Scientist: What is the target, and where does the binder sit on it?

Colleague: It is an IrrE N-terminal-like domain-containing protein from Burkholderiales, possibly a single domain of it. The site is mostly helical, with hydrophobic side chains among lysines and arginines. All the structures and binding outcomes here are computed predictions, with nothing measured in an assay.

Scientist: The target sequence is: MNTLAFASPEPCNLGKKAVGDLAEKVARHIQYEIGSDLESLVARLGGEIRYQDIWALDSSESGSIEIHGDNKFVVTLAAHTSRARDRFTIAHELGHYFLHYRLPRVKGRDIGPMRAARYGGDQAEVEANWFAASFLMPEAKFTEAFHATAGDLVALASQFGVSTSAAGVRAKSLGL

The starting minibinder, of 64 residues, is: GKEEIDRQVADLRRRVLMNSVDHIIMASIDGEKEDAQKELKRLAKIIAKLKKQLAAKEAELAAA

Modelled complex:
């Protein structure tokens, strides 16, 4: 009985490639343009972005998502984080939305309201990170840009709207 | 009035979008093939109905 409590995300248990392929298909369908603003995209999906000082004593948290049903959700971001960090966090929370809320519901699961707050180590968080990386840095486009820039991580970070660290991790994961 | 019709068009467009996203998600989990195919057919029927409603409402808007 899902009345007033938020469920936690359960792993979808898709492999890294399957999550990435799904993320790229979703991004194309909702017309995400690489590097573009995510605030308007979230609004089109029925979501809202809020900024709060979530962690007065713990700097490890970058955001959360609360999903209330009827295609309504709220992504909460830490105040004063960089644009690149905010964008990755939004994409990460969209990973929870699509992989851990919408996917089980289309399979017939009665998933009530859900809340995901980032904390270390579990498989659902790994899946959301895989989703975010492929959503923001789709494999074919990132590979093409990598070669066109001769691996310039600053250029790649700017083009894809991510940090240089995230671009570097992506390049390594793709064998570039 | 025209403002209400505009709002109804926007709502129908969003509903088409989200049901289409659900269709993409279900198609992407091909490992559950038999159950996925039944659900894809159900979603396709919902999307087709919503698109028909959207087209009728858009025609109503154009006539307003």
């Amino acid at each position: 009985m899902n009345t007033l409590a938020f469920a936690s995300p359960e792993p979808c248990n898709l492999g890294k490639k399957a999550v990435g392929d799904l993320a790229e298909k979703v991004a194309r369908h909702i017309q995400y343009e690489i590097g573009s603003d995510l605030e308007s995209l979230v609004a089109r999906l029925g979501g809202e972005i809020r900024y709060q000082d979530i962690w007065a004593l713990d700097s490890s948290e970058s955001g959360s998502i609360e999903i209330h049903g009827d295609n309504k959700f709220v992504v909460t971001l830490a105040a004063h984080t960089s644009r690149a960090r905010d964008r990755f966090t939004i994409a990460h929370e969209l990973g929870h939305y699509f992989l851990h809320y919408r996917l089980p519901r289309v399979k017939g699961r009665d998933i009530g309201p859900m809340r995901a707050a980032r904390y270390g180590g579990d498989q659902a968080e790994v899946e959301a990170n895989w989703f975010a990386a492929s959503f923001l840095m789709p494999e074919a486009k990132f590979t093409e840009a990598f070669h066109a820039t001769a691996g310039d991580l600053v250029a790649l970070a700017s083009q894809f709207g991510v940090s240089t660290s995230a671009a570097g991790v992506r390049a390594k994961s793709l064998g570039l | 009035g025209k403002e209400e019709i505009d709002r109804q068009v926007a709502d129908l467009r969003r509903r088409v979008l989200m049901n289409s996203v659900d269709h993409i998600i279900m198609a992407s989990i091909d490992g559950e093939k038999e159950d996925a195919q039944k659900e894809l057919k159900r979603l396709a029927k919902i999307i087709a109905k919503l698109k028909k409603q959207l087209a009728a409402k858009e025609a109503e808007l154009a006539a307003a």

We compare each mutant with the parent sequence, the best design so far. In the binder's first helix, Ile25 rests on target Leu103, and Ser28 grazes target Leu22 and Lys25. Would I25M/S28E be a gain or a loss?

Colleague: A predicted loss. Met25 reaches target Leu22, Val26, Phe98 and Arg102 as well as Leu103. Glu28 forms a salt bridge with target Lys25 but lies near target Asp21. That repulsion or methionine's flexibility could be the cost, but the two mutations are not separated here.

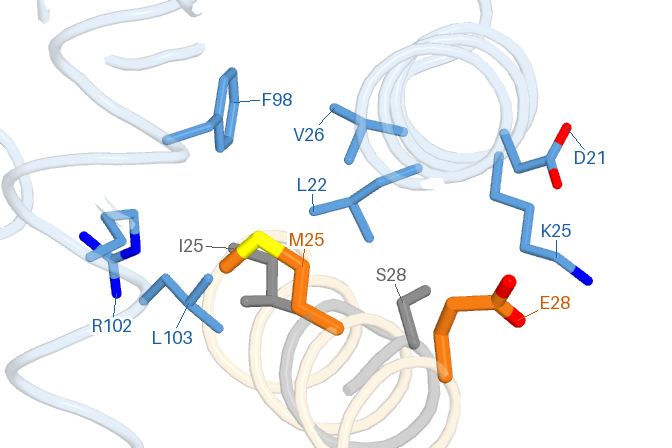
I25M/S28E near target Asp21, Lys25, Phe98 and Leu103, with old side chains gray, new ones orange and target residues blue. In every panel, a dashed line is a polar contact in that particular model; the discussion ignores those that don't recur across predictions.

Scientist: I25E changes only that isoleucine on target Leu103. Does it bind more poorly than the parent sequence, or more strongly?

Colleague: Far more poorly, by prediction. The binder cannot be placed reliably, so there are no contacts to interpret. Burying a charge among hydrophobic side chains is probably too costly.

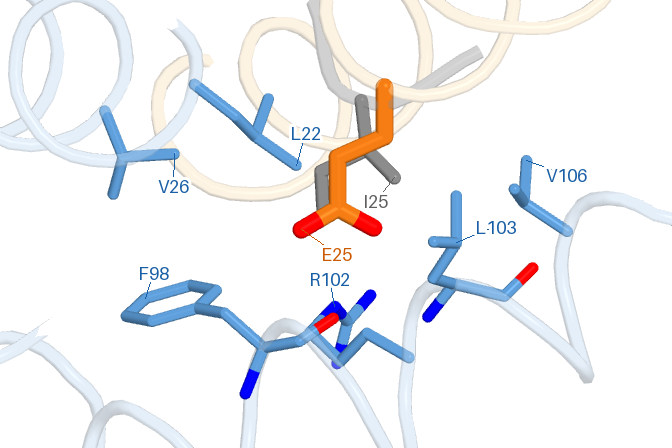
I25E with target Leu22, Phe98 and Leu103.

Scientist: Binder Ile24 lies against target Lys25 and His29. Should I24M be considered an upgrade or a downgrade?

Colleague: A predicted upgrade, and it becomes the parent sequence. Met24 keeps both neighbors and adds target Val26, while binder Ser20 and Ser28 gain hydrogen bonds to target His29 and Lys25, respectively. The longer, unbranched chain may let the helix settle better.

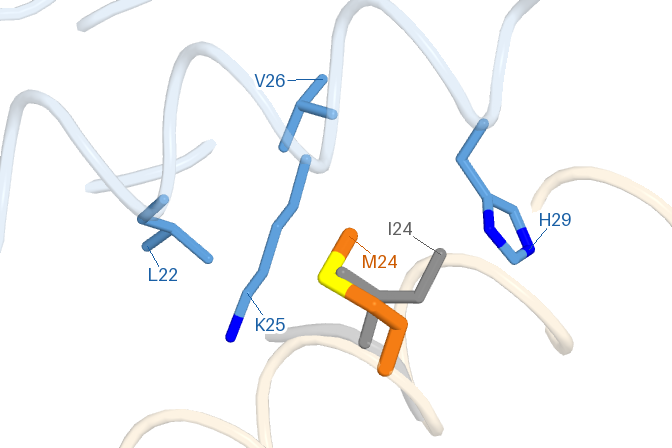
I24M with target Lys25, Val26 and His29.

Scientist: Binder Met18 touches target Asn71, Tyr97, Phe98 and Arg102. What does M18L do?

Colleague: It weakens predicted binding. Leu18 retains Asn71 and Arg102 but loses both aromatic rings, and binder Ser20 loses a hydrogen bond to target His29. In this parent sequence, leucine's shorter reach seems to matter.

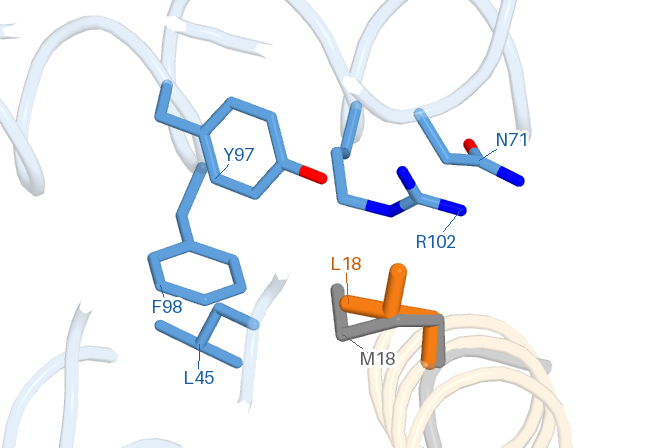
M18L with target Asn71, Tyr97, Phe98 and Arg102.

Scientist: Binder Ser20 hydrogen-bonds to target His29, while binder Asp22 makes a salt bridge with target Arg102 and touches Val106. With S20Q/D22L, is binding tightened or loosened?

Colleague: Greatly loosened, by the look of the prediction, and no dependable binding arrangement emerges. Leucine cannot form the salt bridge, and glutamine may be too long to replace serine. Either could be responsible.

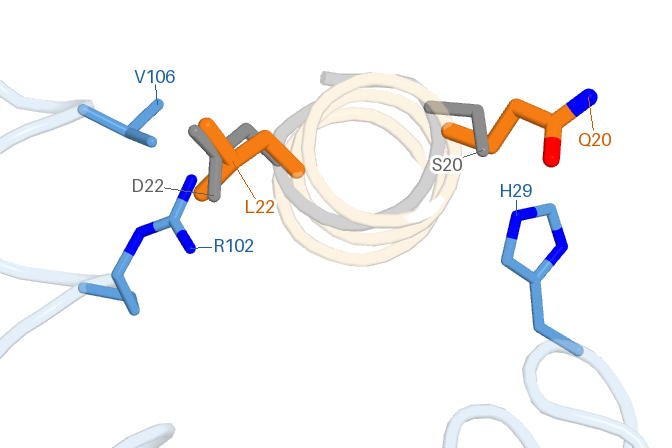
S20Q/D22L with target His29, Arg102 and Val106.

Scientist: Binder His23 has no consistent contact with the target. Is binding enhanced by H23Y?

Colleague: No, predicted binding is essentially unaltered, so His23 stays. Binder Arg14 picks up target Gly46, but the tyrosine finds no lasting partner, which probably explains the indifference.

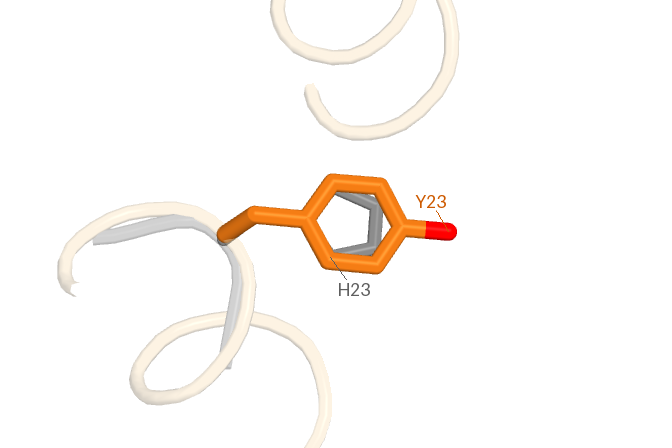
H23Y, with no target residue near enough to be drawn.

Scientist: Binder Leu17 sits on target Ile30, and binder Ile25 on target Leu103. Would L17I/I25L be a gain or a loss?

Colleague: A computed gain, and both mutations carry forward. Ile17 still meets Ile30, and Leu25 adds target Arg102 to Leu103, though binder Met18 leaves target Asn71. Leucine's shape may suit position 25 better, but neither mutation can be credited alone.

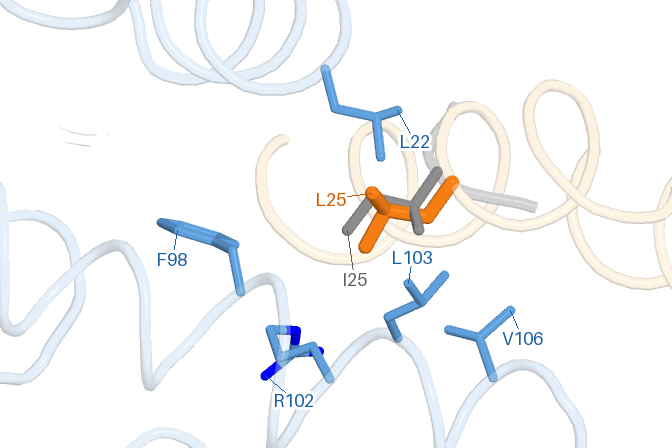
I25L with target Phe98, Arg102 and Leu103.

Scientist: Binder Met26 leans on target Val106. Does M26L bind more poorly than the parent sequence, or more strongly?

Colleague: More strongly, as modelled, so it joins the parent sequence. Leu26 covers both target Val106 and Lys107. It probably fits against the lysine's hydrocarbon stem while giving up less freedom than methionine.

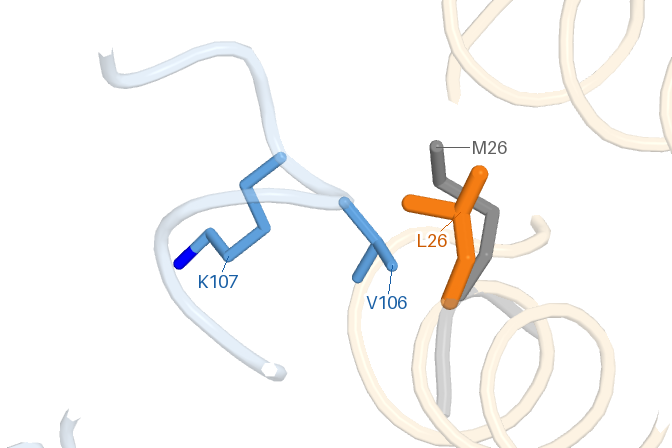
M26L with target Val106 and Lys107.

Scientist: Binder Met24 spans target Lys25, Val26 and His29. Should we count M24R as an upgrade or a downgrade?

Colleague: A predicted downgrade. Arg24 keeps Lys25 and His29 but loses Val26, and its positive charge sits close to the lysine's. Repulsion and poorer hydrophobic packing are the likely costs.

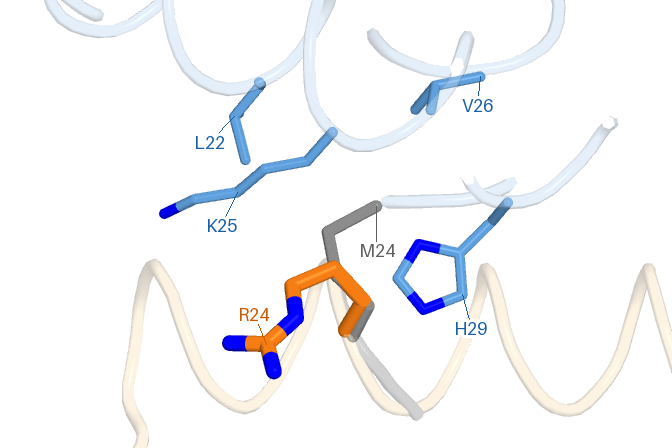
M24R with target Lys25, Val26 and His29.

Scientist: Binder Val21 nestles against target His29 and Phe98. What does V21L do?

Colleague: It sharply weakens predicted binding. Leu21 adds target Val26 and Ile30, but binder Ile17 loses Ile30 and binder Met18 loses Phe98. The larger side chain appears to push its neighbors off their partners.

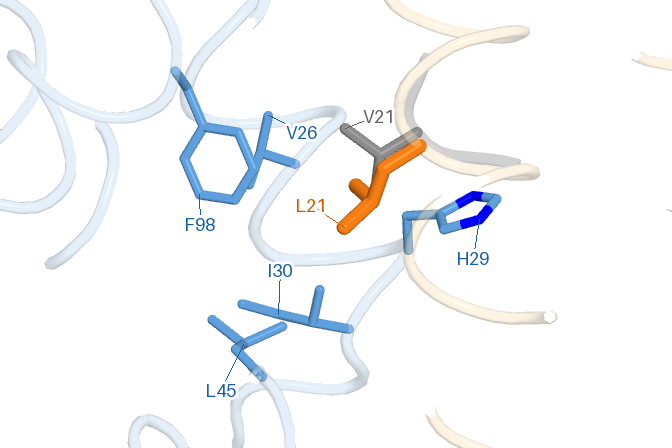
V21L with target Val26, His29, Ile30 and Phe98.

Scientist: V21I/L25V/L26F changes that same valine, along with binder Leu25, on target Arg102 and Leu103, and binder Leu26, on target Val106 and Lys107. Is binding tightened or loosened?

Colleague: Much loosened, the prediction suggests. Ile21 adds target Val26 and Ile30, and binder Ile17 again loses Ile30. Val25 trades target Arg102 for Leu22, while Phe26 keeps the same partners. Crowding at position 21 is plausible given V21L, though the other mutations may contribute.

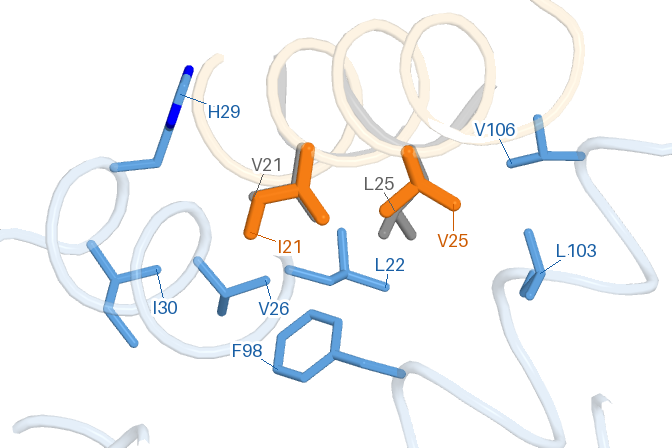
V21I/L25V with target Leu22, Ile30, Phe98 and Leu103.

Scientist: Binder Asp22 pairs with target Arg102 and touches Val106, which Glu39 in the binder's second helix only brushes. Is binding enhanced by D22V/E39V?

Colleague: No, it is predicted to be greatly diminished. Both valines touch Val106, and Val22 still meets Arg102, but without a salt bridge. Binder Met18 and Leu25 lose Arg102, and Leu25 also loses target Leu103. The charge pair may hold the arginine where its neighbors can use it.

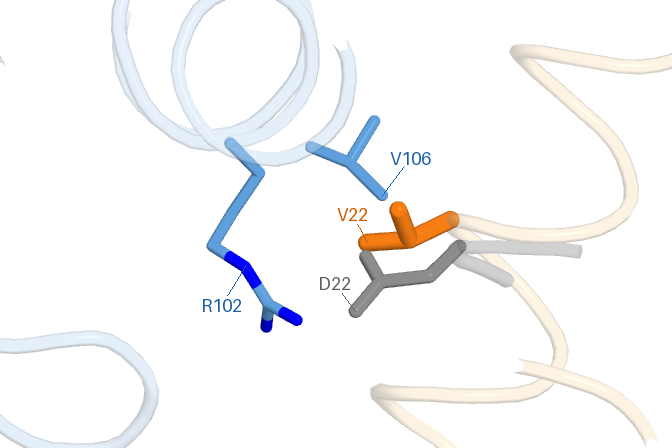
D22V with target Arg102 and Val106.

Scientist: D22F replaces only that salt-bridging aspartate. Would it be a gain or a loss?

Colleague: A large predicted loss. Phe22 touches just target Val106. Binder Leu25 gains target Leu22 and Val106, but binder Met18 loses target Phe98 and Arg102, and binder Val21 loses target His29. Each hydrophobic replacement of Asp22 comes with a steep drop, suggesting that packing cannot stand in for its charge.

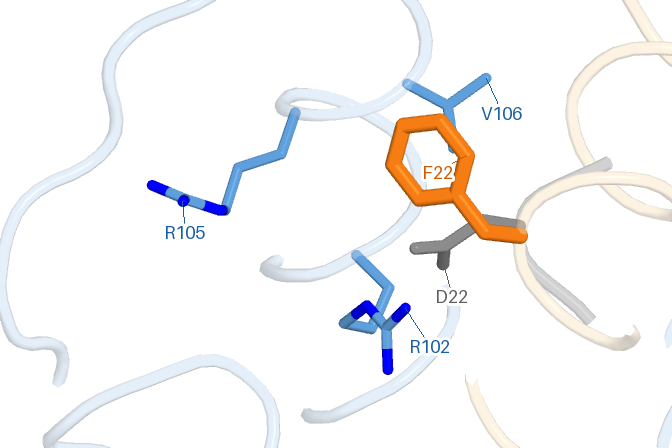
D22F with target Arg102, Arg105 and Val106.

Scientist: Binder Asp6 has no stable target contact, Met18 touches target Tyr97, Phe98 and Arg102, and binder Ile29 touches target Leu14, Leu22, Leu103 and Lys107. Does D6E/M18L/I29V bind more poorly or more strongly?

Colleague: More strongly, by prediction, and all three enter the parent sequence. Glu6 has no regular partner, Leu18 meets target Asn71 and Arg102, and Val29 keeps only Leu103 and Lys107, while binder Leu25 gains target Leu22. These contacts do not explain the result, especially as M18L alone is a loss in an earlier parent sequence.

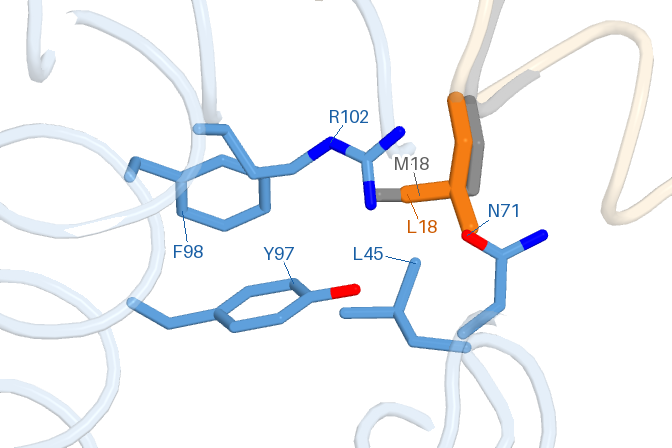
M18L with target Leu45, Asn71, Tyr97 and Arg102.

Scientist: Binder Arg14 hydrogen-bonds to the backbone of target Arg44 and lies over Leu45 and Gly46. Binder Ser28 hydrogen-bonds to target Lys25, and binder Asp30 skims target Lys107. Is R14A/S28W/D30Y an upgrade or a downgrade?

Colleague: A severe predicted downgrade. Ala14 keeps only Leu45. Trp28 spreads over target Leu14, Ala18, Leu22 and Lys25, and Tyr30 rests on Lys107, which binder Leu26 loses. The lost hydrogen bonds or the added bulk may outweigh the new packing, but no one mutation can be blamed.

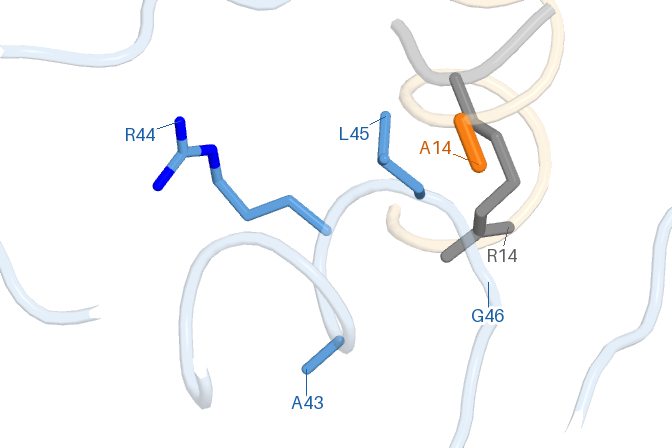
R14A with target Arg44, Leu45 and Gly46.

Scientist: Binder Leu18 contacts target Asn71 and Arg102. What does L18Y do?

Colleague: Nothing notable; predicted binding holds steady, and Leu18 stays. Tyr18 adds packing with target Leu45, Tyr97 and Phe98, plus hydrogen bonds to Tyr97 and the Leu45 backbone. Perhaps stripping water from these polar groups cancels the benefit.

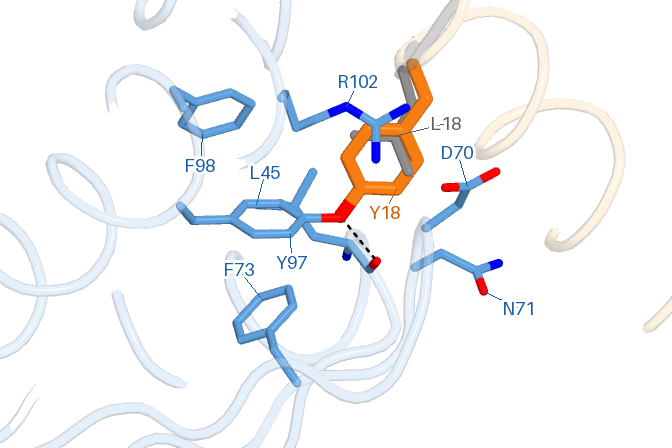
L18Y with target Leu45, Asn71, Tyr97 and Phe98.

Scientist: Binder Ser28 has its hydrogen bond to target Lys25. With S28E alone, is binding tightened or loosened?

Colleague: Seemingly neither in the prediction, so Ser28 stays. Glu28 touches target Leu22 and forms a salt bridge with Lys25, probably an even exchange of polar interactions. That hints at methionine as the trouble in I25M/S28E, although the parent sequences differ.

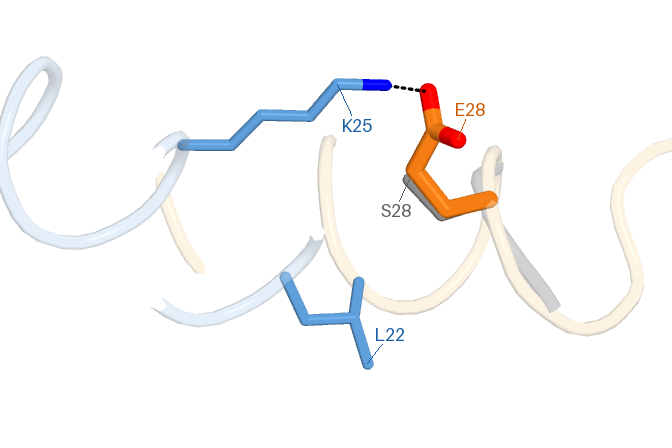
S28E with target Leu22 and Lys25.

Scientist: Which design is best overall?

Colleague: The one carrying D6E/L17I/M18L/I24M/I25L/M26L/I29V. It is predicted to bind far better than the start, with a confidently modelled interface. Its sequence is: GKEEIERQVADLRRRVILNSVDHMLLASVDGEKEDAQKELKRLAKIIAKLKKQLAAKEAELAAA

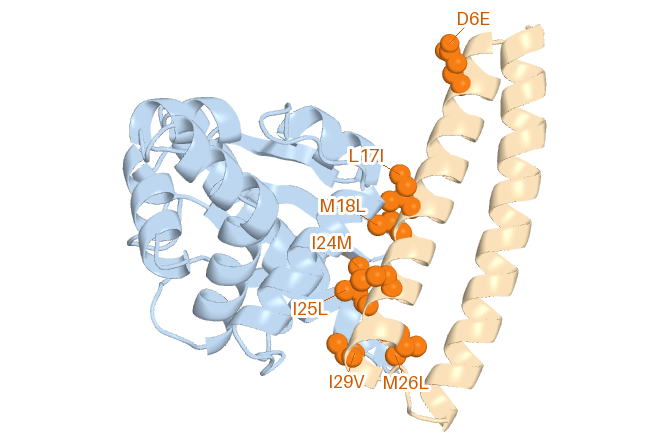
The final complex, with the target pale blue, the binder pale orange and side chains that differ from the start as orange spheres.

Scientist: So what does this target want from a binder?

Colleague: The predictions favor one helix with a closely fitted hydrophobic face. They prefer a small valine at binder position 21, against target His29 and Phe98, methionine at 24 to reach target Val26, and leucine at 26 over target Val106 and Lys107. Binder Ile17 on target Ile30, and binder Leu25 and Val29 around target Leu103, complete that face, though their support comes from combined mutations.

Among polar residues, they most clearly favor binder Asp22, paired with target Arg102. Binder Arg14 and Ser20 look worth keeping, but neither is changed alone. Position 28 accepts serine or glutamate facing target Lys25, and position 18 accepts leucine or tyrosine, with leucine's value apparently depending on the surrounding sequence.

The predictions argue against a larger side chain at binder position 21, a hydrophobic one at 22, a positive charge at 24 and a negative charge at 25. Extra contacts alone are a poor guide, particularly when they displace a neighbor or cost the salt bridge to target Arg102.